# A helical minibinder against a Desulfurococcaceae metallophosphoesterase

The starting design is a 66-residue helical minibinder that rests against surface loops of a metallophosphoesterase from Desulfurococcaceae.

Target sequence: MLSILALSDIHERTQRFKALAKLVEEAGGVELAIVAGDITYFKPASIAIKILEKLHEAVGSPILFIPGNCDDPRLTGSLDTSNNILNIHGKPVEVKGYIFYGIGGGGVSPFNTLIEYSEDDFNDLIRRASGIDPGRLIMITHQPVNGFFDKVDNMHIGSKVFREFMTARQPLLWITGHIHEHSGWIRSGGTVIVHPGPFMHGYYALITISGGSVAGVSIKRI

Starting binder: MTTFERNRKVMKEIVEFLKKQPKYRETAEKMEKHLDNGEYQEFSFIAGDVQSELGGEFDELLDLLI

Backbone model:
């Protein structure tokens, strides 16, 4: 069994980490924490790392993270990590027989945020996961999958390349962020999609994986 | 409205909020110039610096940006 805490869109709001840690402990604790981007709002990578260190201190589990579109682009180029806080952007990492693969950043926008990718860029990044057994594959992306938790002003803004990959490969679990107006989870084919909602508003997800399948998902709010 | 129009409206609200703060009047004018010139990265870096100092209602306005 693997127990996961999933957050996204912290946007520097660390004041709830103590309350989060208490609620997580009351739920039985977690073995791993996932942060699906936007740790900061236009701050240096050193600030993102300090925030993740505070999260690790509060919850006690190792952290896998990706940068969001509002994070320092240096977080896409270097694989420098600590023993307990691992940047998984563009890099498969194995935990308890499951392979986590992350893609940070958001889609191209007219606002020229710090980390923005075209669909061709997303294709280059996601094809690196094409050889991974989908029954063991857990995708972490800041940009949503087109059609899932991505509707803003009556438009779906998620990645169509991610949608094509999900349809073709059917990874076990896909965790997304970026879009603050949504939280929830759904099963689409063989894939469970989890969009925790913005942690800056107190949202988080608890996920359990058992026997090679997603056994439970709870979307919570502090 | 489009996501572009929505975010620009929020950015204007951020500028107007800061214009009401005597400490931030010059900063708001600089941010307004960046907004008018389509220099959104420059706007956002300044907004991040203000967030580090001000918090509160300013954080709530920033939360509306996508």
């Amino acid at each position: 069994m693997l127990s996961i805490l999933a957050l996204s869109d912290i946007h520097e709001r660390t004041q709830r980490f103590k309350a989060l840690a208490k609620l997580v402990e009351e739920a039985g604790g977690v073995e791993l924490a996932i942060v699906a981007g936007d740790i900061t709002y236009f701050k240096p990578a050193s600030i993102a790392i300090k925030i993740l260190e505070k999260l690790h201190e509060a919850v006690g589990s190792p952290i896998l993270f990706i940068p969001g579109n509002c994070d320092d682009p240096r977080l896409t180029g270097s694989l420098d990590t600590s023993n307990n806080i691992l940047n998984i952007h563009g890099k498969p990492v194995e935990v308890k027989g499951y392979i986590f693969y992350g893609i940070g950043g958001g889609g191209v926008s007219p606002f020229n945020t710090l980390i923005e990718y075209s669909e061709d860029d997303f294709n280059d990044l996601i094809r690196r996961a094409s050889g991974i057994d989908p029954g063991r594959l857990i995708m972490i992306t800041h940009q949503p999958v087109n059609g899932f938790f991505d509707k803003v002003d009556n438009m779906h803004i998620g990645s169509k390349v991610f949608r094509e990959f999900m349809t073709a490969r059917q990874p076990l679990l896909w965790i997304t962020g970026h879009i603050h107006e949504h939280s929830g989870w759904i099963r689409s084919g063989g894939t469970v999609i989890v969009h925790p909602g913005p942690f800056m508003h107190g949202y988080y997800a608890l996920i359990t994986i058992s026997g090679g399948s997603v056994a439970g998902v709870s979307i919570k709010r502090i | 409205m489009t996501t572009f129009e929505r975010n620009r409206k929020v950015m204007k609200e951020i500028v107007e909020f800061l214009k009401k703060q005597p400490k931030y009047r010059e900063t708001a004018e600089k941010m307004e110039k960046h907004l008018d010139n389509g220099e959104y990265q420059e706007f956002s870096f300044i907004a991040g610096d203000v967030q580090s100092e001000l918090g509160g209602e300013f954080d709530e306005l920033l939360d509306l940006l996508i």

The binder's Phe4, Asn7 and Met11 in helix 1 join Tyr40 in helix 3 around the target's Phe111. The rest of helix 3 runs past the target's Tyr41, Phe42, Lys43, Asn112 and Leu114, while helix 4 reaches its Arg13 and Met200.

All structures and binding effects here are computed, and none has been tested by experiment. Each trial mutates the template, meaning the best design so far, and is compared with it.

## Trial 1: Asp63Glu

Problem: What does Asp63Glu, which lengthens an acidic side chain in helix 4, do to binding?

Solution: Predicted binding is reduced. Like the aspartate, glutamate forms a salt bridge with the target's Arg13, packs against Met200 and hydrogen-bonds to His201. These contacts do not explain the loss, though a more flexible side chain may cost more to hold in place.

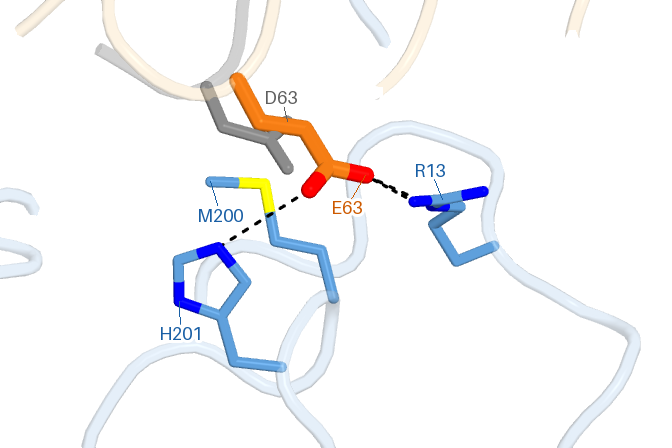
Asp63Glu beside the target's Arg13, Met200 and His201, with the old side chain gray, the new one orange and target residues blue. Here and below, any dashes link polar atoms that lie close in one sampled model; the text counts only contacts that most of the models share.

## Trial 2: Gln41Asn/Ser44Arg

Problem: How does helix 3 respond to the shorter amide and long cation of Gln41Asn/Ser44Arg?

Solution: The variant ranks far lower, and cannot be placed reliably on the target. In the template, Gln41 hydrogen-bonds to the backbone of the target's Asn112 and lies against Leu114. The binder's Ser44 hydrogen-bonds to the target's Tyr41 and touches Phe42. Asparagine may fall short, or arginine may crowd the rings.

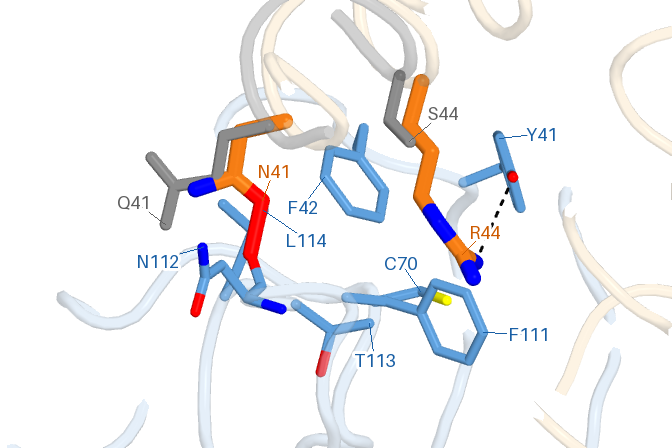
Gln41Asn/Ser44Arg with the target's Tyr41, Phe42, Asn112 and Leu114.

## Trial 3: Phe4Asn/Leu65Phe

Problem: Phe4Asn/Leu65Phe removes a ring from helix 1 and adds one to helix 4. What follows?

Solution: The pair is predicted to diminish binding sharply, leaving the pose uncertain. The binder's Phe4 normally covers the target's Pro110 and Phe111, a nonpolar patch that asparagine probably suits poorly. The binder's Leu65 only grazes the target, but its replacement could also be responsible.

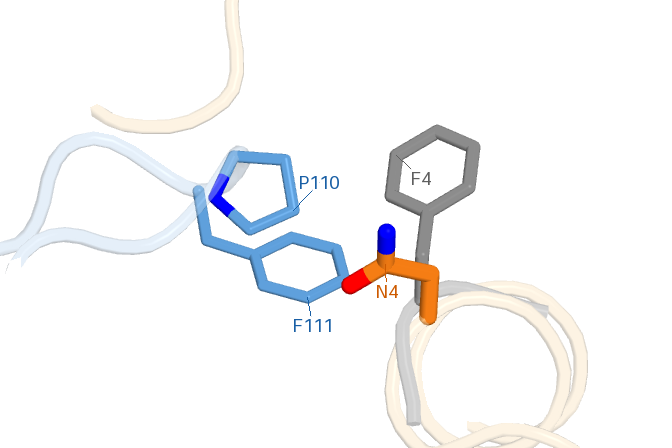
Phe4Asn, overlaid on the template's pose, near the target's Pro110 and Phe111.

## Trial 4: Gln41Asn/Leu65Ile

Problem: Both mutations in Gln41Asn/Leu65Ile are chemically conservative. How does the design fare?

Solution: It is predicted to bind much more weakly, with no dependable pose. Shortening the binder's Gln41 may break its bond to the target's Asn112 backbone. Isoleucine, which branches close to the backbone, may also unsettle helix 4. Their effects cannot be separated here.

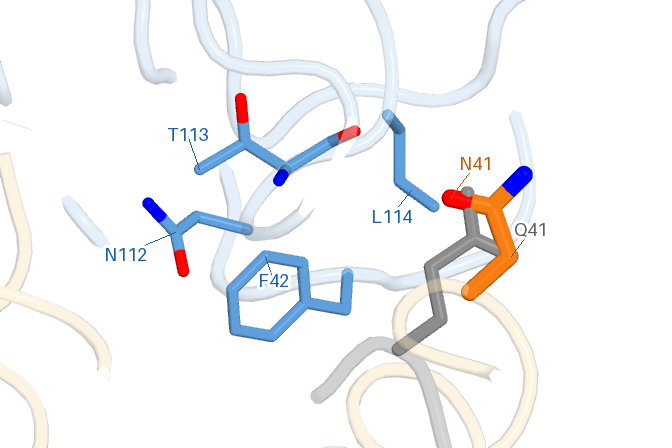
Gln41Asn among the target's Phe42, Asn112, Thr113 and Leu114.

## Trial 5: Arg6Glu/Gln41Lys

Problem: What happens when Arg6Glu/Gln41Lys reverses a charge in helix 1 and introduces one in helix 3?

Solution: Predicted binding is greatly reduced, and the binder's placement becomes doubtful. Its Arg6 had formed a salt bridge with the target's Glu181, which glutamate would be expected to repel. Lysine, meanwhile, replaces the neutral amide that bonded to the target's Asn112. Either change could matter.

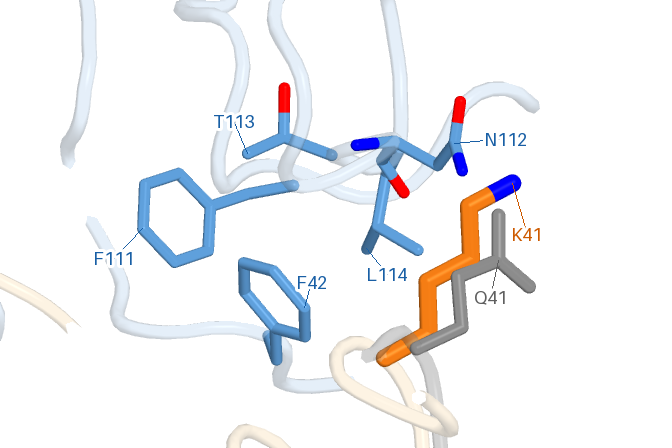
Gln41Lys near the target's Phe111, Asn112 and Leu114.

## Trial 6: Thr3Ser/Asn7Glu

Problem: Thr3Ser/Asn7Glu trims a methyl group and adds an acid in helix 1. Where does it rank?

Solution: It ranks higher and becomes the template. Where Thr3 leaned on the target's Val152, Ser3 makes a backbone hydrogen bond to the target's Asp153. The binder's Glu7 packs against the target's Phe111, as asparagine did.

Farther away, the binder's terminal Ile66 gains packing with the target's His11 and Tyr41 and a backbone hydrogen bond to His180. The binder's Asp59 loses its salt bridge to the target's Arg13, and Asp63 its bond to the target's His201. This suggests a small shift in seating, which neither mutation can claim alone.

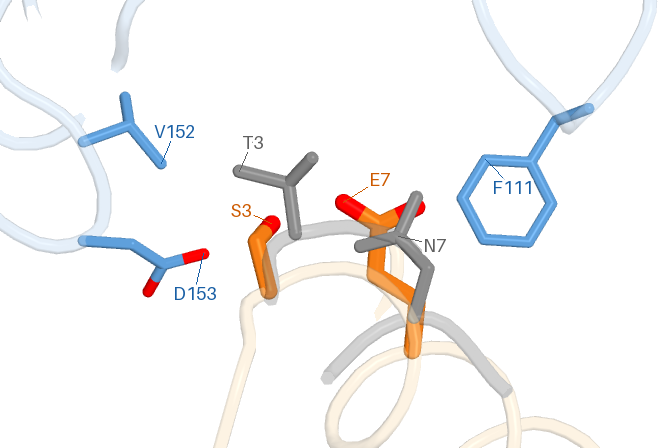
Thr3Ser/Asn7Glu with the target's Phe111, Val152 and Asp153.

## Trial 7: Ser44Ala/Ile66Leu

Problem: What is the effect of Ser44Ala/Ile66Leu, in helix 3 and the tail?

Solution: The combination is predicted to be severely damaging, and no trustworthy pose emerges. Alanine lacks the hydroxyl with which Ser44 can bond to the target's Tyr41. Leucine may also fit differently where Ile66 nestles among the target's His11, Tyr41, His180 and Met200.

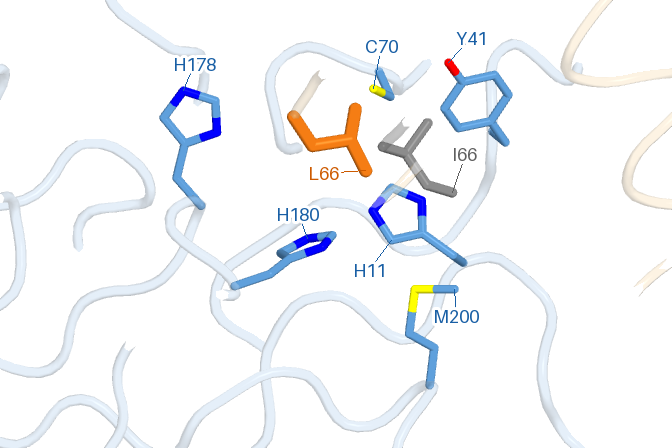
Ile66Leu amid the target's His11, Tyr41, His180 and Met200.

## Trial 8: Met1Ala

Problem: What does Met1Ala, at the binder's very first residue, do?

Solution: It ranks far lower. Methionine only brushes the target's Asp153, and alanine makes no lasting contact. So small a difference in contacts leaves the large drop unexplained.

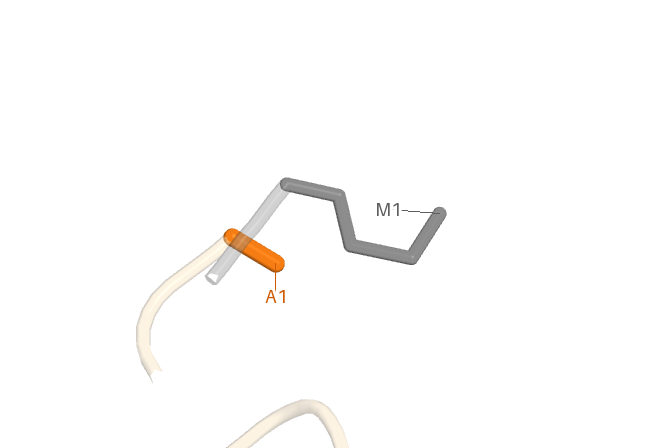
Met1Ala, with no target residue close enough to be drawn.

## Trial 9: Phe45Val/Ile66Tyr

Problem: Phe45Val/Ile66Tyr shrinks a side chain in helix 3 and enlarges the last residue. How does binding respond?

Solution: Much weaker binding is predicted, with an unresolved pose. The binder's Phe45 had packed against the target's Phe42 and Leu114, and valine may be too short to span them. Tyrosine may equally be too bulky for the space beside the target's His11 and Met200.

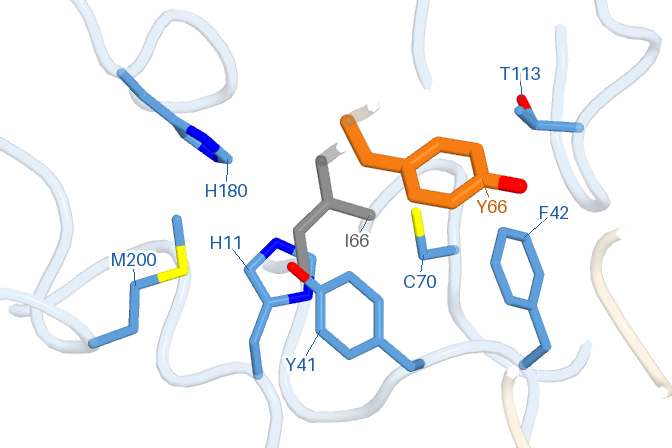
Ile66Tyr near the target's His11, Tyr41, His180 and Met200.

## Trial 10: Gln41Glu

Problem: Gln41Glu keeps the side chain's shape but turns its amide into an acid. What is the result?

Solution: This mutation alone is predicted to diminish binding greatly, and the pose is no longer reliable. Glutamine can donate a hydrogen bond to the target's Asn112 backbone, whereas charged glutamate cannot. The asparagine and lysine variants are also consistent with a need for a neutral amide of just this length.

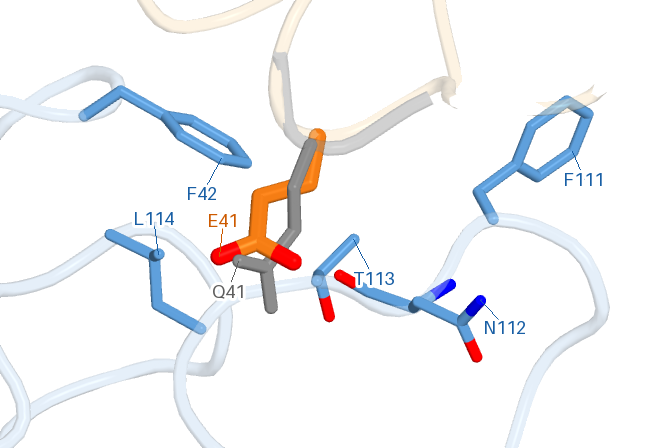
Gln41Glu, superposed on the template's pose, beside the target's Asn112 and Leu114.

## Trial 11: Val15Ile/Gly48Ala

Problem: Val15Ile/Gly48Ala adds a carbon each to helices 1 and 3. How does it compare?

Solution: Predicted binding is essentially unchanged, so the template stays. Neither residue at binder position 15 holds a contact with the target. Gly48 made a backbone hydrogen bond to the target's Lys43, whereas Ala48 packs against its Tyr41, Phe42 and Lys43. In exchange, the binder's Ser44 stops packing on the target's Tyr41, and Ile66 on the target's His180.

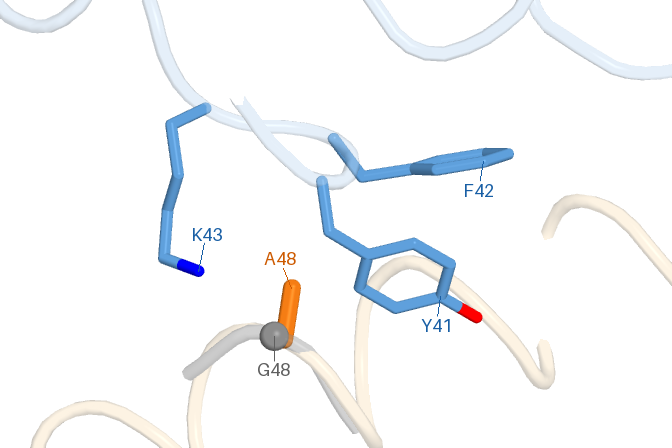
Gly48Ala facing the target's Tyr41, Phe42 and Lys43.

## Trial 12: Leu65Val

Problem: How does the design take Leu65Val, near the end of helix 4?

Solution: The variant ranks much lower. Leucine's glancing touch on the target's Tyr41 disappears, which hardly accounts for the drop. Leucine may instead support the binder's own helix better than valine, a reading that also fits the phenylalanine and isoleucine variants.

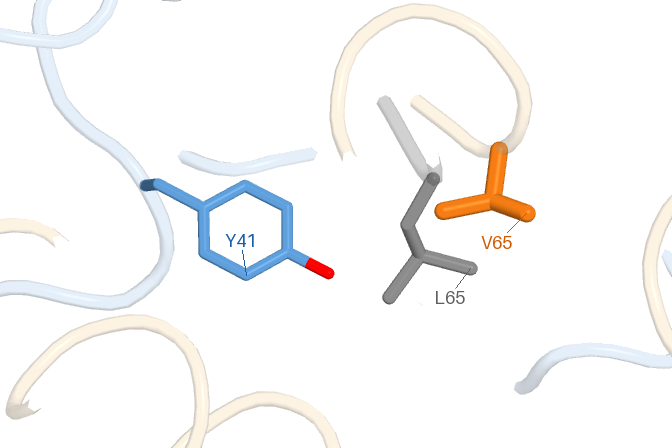
Leu65Val near the target's Tyr41.

## Trial 13: Gly48Ala

Problem: What does Gly48Ala do by itself?

Solution: It is predicted to boost binding, and is carried forward. The contacts change as in trial 11, with alanine settling against the target's Tyr41, Phe42 and Lys43. Its methyl group probably fills a small gap, and alanine also favors a helix more than glycine does. By comparison, Val15Ile seems to have offset this gain earlier.

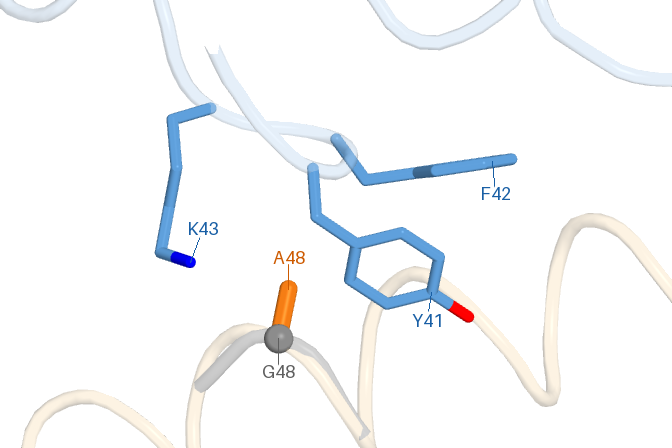
Gly48Ala beside the target's Tyr41, Phe42 and Lys43.

## Trial 14: Tyr40Leu

Problem: Tyr40Leu swaps an aromatic side chain in helix 3 for an aliphatic one. What happens?

Solution: The swap is predicted to be highly damaging, leaving no convincing pose. The binder's Tyr40 had packed against the target's Phe111. Hydrophobicity alone appears insufficient here, and the ring's reach or flat face may be needed.

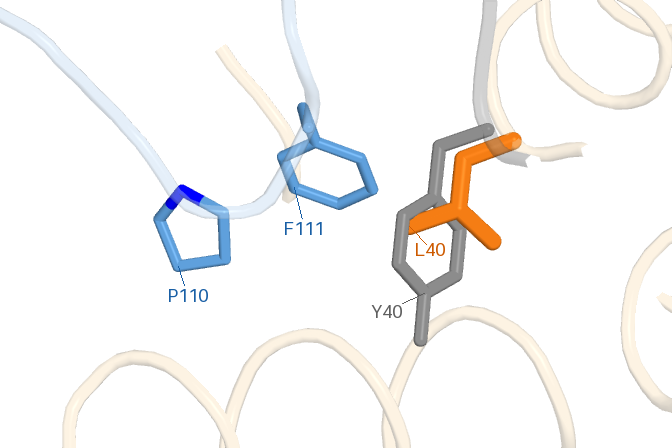
Tyr40Leu next to the target's Pro110 and Phe111.

## Trial 15: Ser44His/Ala48Gly

Problem: Where does Ser44His/Ala48Gly, altering neighboring turns of helix 3, rank?

Solution: It ranks far below the template. His44 keeps the hydrogen bond to the target's Tyr41 and packs against both that ring and Phe42. Gly48 regains its backbone bond to the target's Lys43 but gives up alanine's packing, and the binder's Gln41 shifts from the target's Leu114 toward Asn112. Undoing Gly48Ala probably explains part of the loss, while histidine's share is unclear.

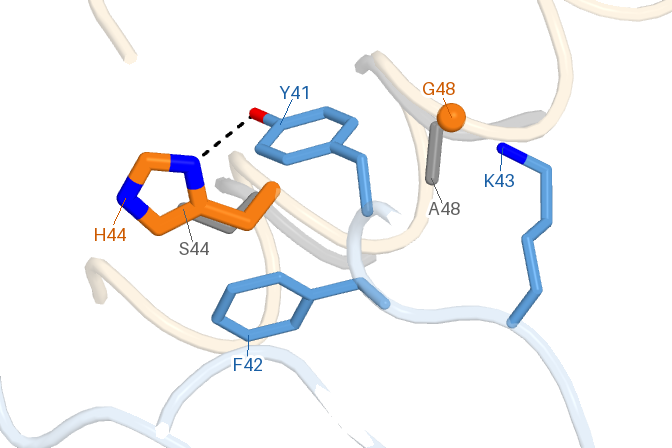
Ser44His/Ala48Gly with the target's Tyr41, Phe42 and Lys43.

## Trial 16: Ser44Met/Ile66Pro

Problem: Ser44Met/Ile66Pro puts a long nonpolar side chain in helix 3 and a rigid residue in the tail. What follows?

Solution: Predicted binding is strongly reduced. Met44 packs against the target's Tyr41 and Phe42 but loses serine's hydrogen bond. Pro66 lies against the target's Phe111, abandoning isoleucine's site and its bond to His180. The binder's Ala48 also leaves the target's Tyr41. A restored salt bridge from the binder's Asp59 to the target's Arg13 apparently cannot compensate.

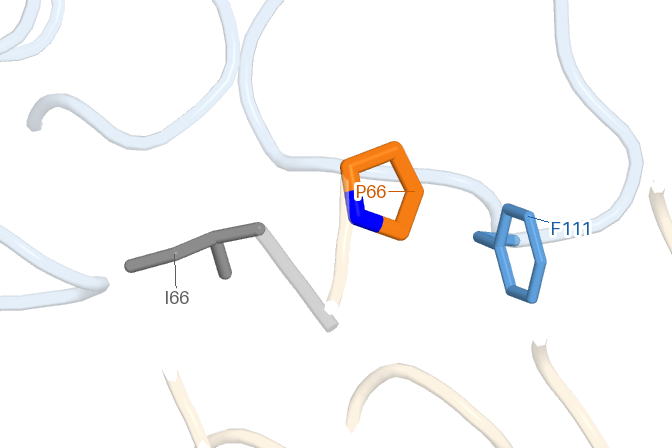
Ile66Pro near the target's Phe111, with the old binder laid onto the new pose.

## Trial 17: Thr2Val/Asp59Ser

Problem: How does Thr2Val/Asp59Ser, in the opening loop and helix 4, affect binding?

Solution: The variant is predicted to bind more weakly. Thr2 had only skimmed the target's Asp153, while Val2 packs against its Val152 and Ile157. Binder residue 59 stays marginally in touch with the target's Arg13. The contacts offer no clear cause, though losing a negative charge near that arginine might contribute.

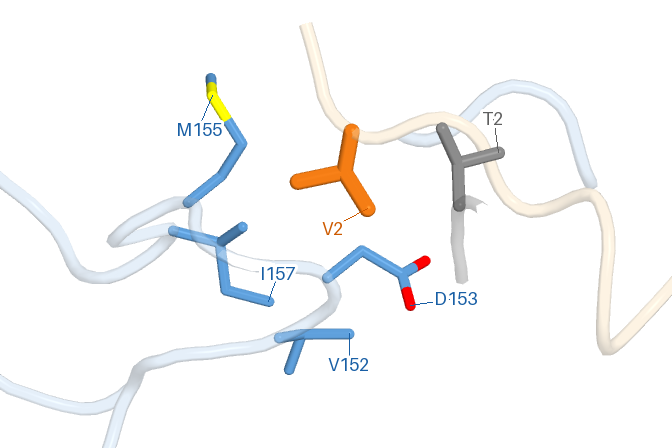
Thr2Val with the target's Val152, Asp153 and Ile157, the old binder overlaid on the new pose.

## Trial 18: Glu7Asn/Glu13Ile

Problem: Glu7Asn/Glu13Ile removes two negative charges from helix 1. What is the outcome?

Solution: Predicted binding is improved, and both mutations are kept. The restored Asn7 packs against the target's Phe111 as glutamate did, and binder residue 13 has no stable target contact before or after. The contacts therefore leave the gain unexplained. Less charge near the target's acidic residues could help, but neither mutation is tested alone.

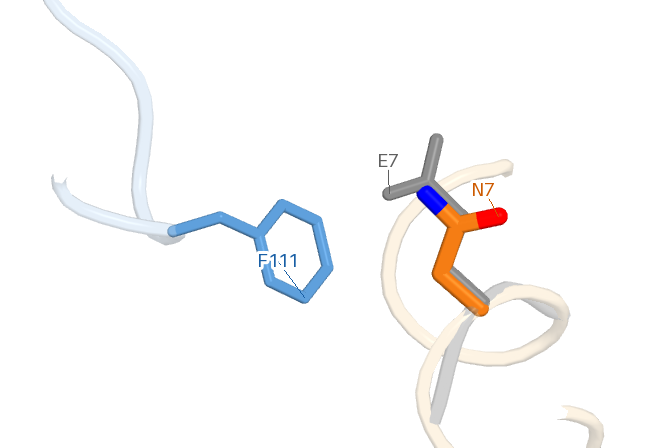
Glu7Asn against the target's Phe111.

## The final design

The best design overall comes from trial 18 and carries Thr3Ser/Glu13Ile/Gly48Ala relative to the start. It ranks far higher than the starting binder, and its interface is modeled with confidence.

Final binder: MTSFERNRKVMKIIVEFLKKQPKYRETAEKMEKHLDNGEYQEFSFIAADVQSELGGEFDELLDLLI

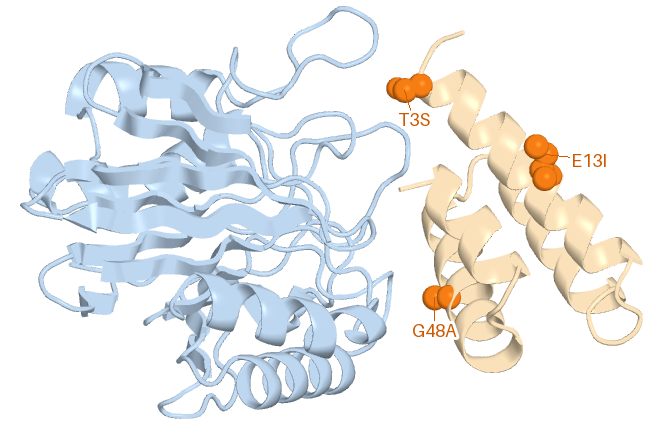
The final complex, with the target pale blue, the binder pale orange and side chains that differ from the start as orange spheres.

## What this target wants

The predictions favor enclosing the target's Phe111 with the binder's Phe4, Asn7, Met11 and Tyr40, with the clearest evidence for a ring at position 40. Nearby, the binder's Ser3 hydrogen-bonds to the target's Asp153.

Along helix 3, they favor glutamine at binder position 41 for the target's Asn112 backbone, and alanine at 48 against its Tyr41, Phe42 and Lys43. The best design also keeps the small, polar Ser44 and the aromatic Phe45, although these are changed only in pairs. Its Gln51 hydrogen-bonds to the target's Lys43.

Toward the tail, the favored design sets Leu62 against the target's Tyr41 and the short acid Asp63 against the target's Arg13. The binder's branched, nonpolar Ile66 tucks among the target's His11, Tyr41 and Met200.

The predictions argue against charge at binder position 41, leucine at 40 and a longer acid at 63. They also discourage trimming Met1 or Leu65, showing that a residue with little target contact is not necessarily free to change.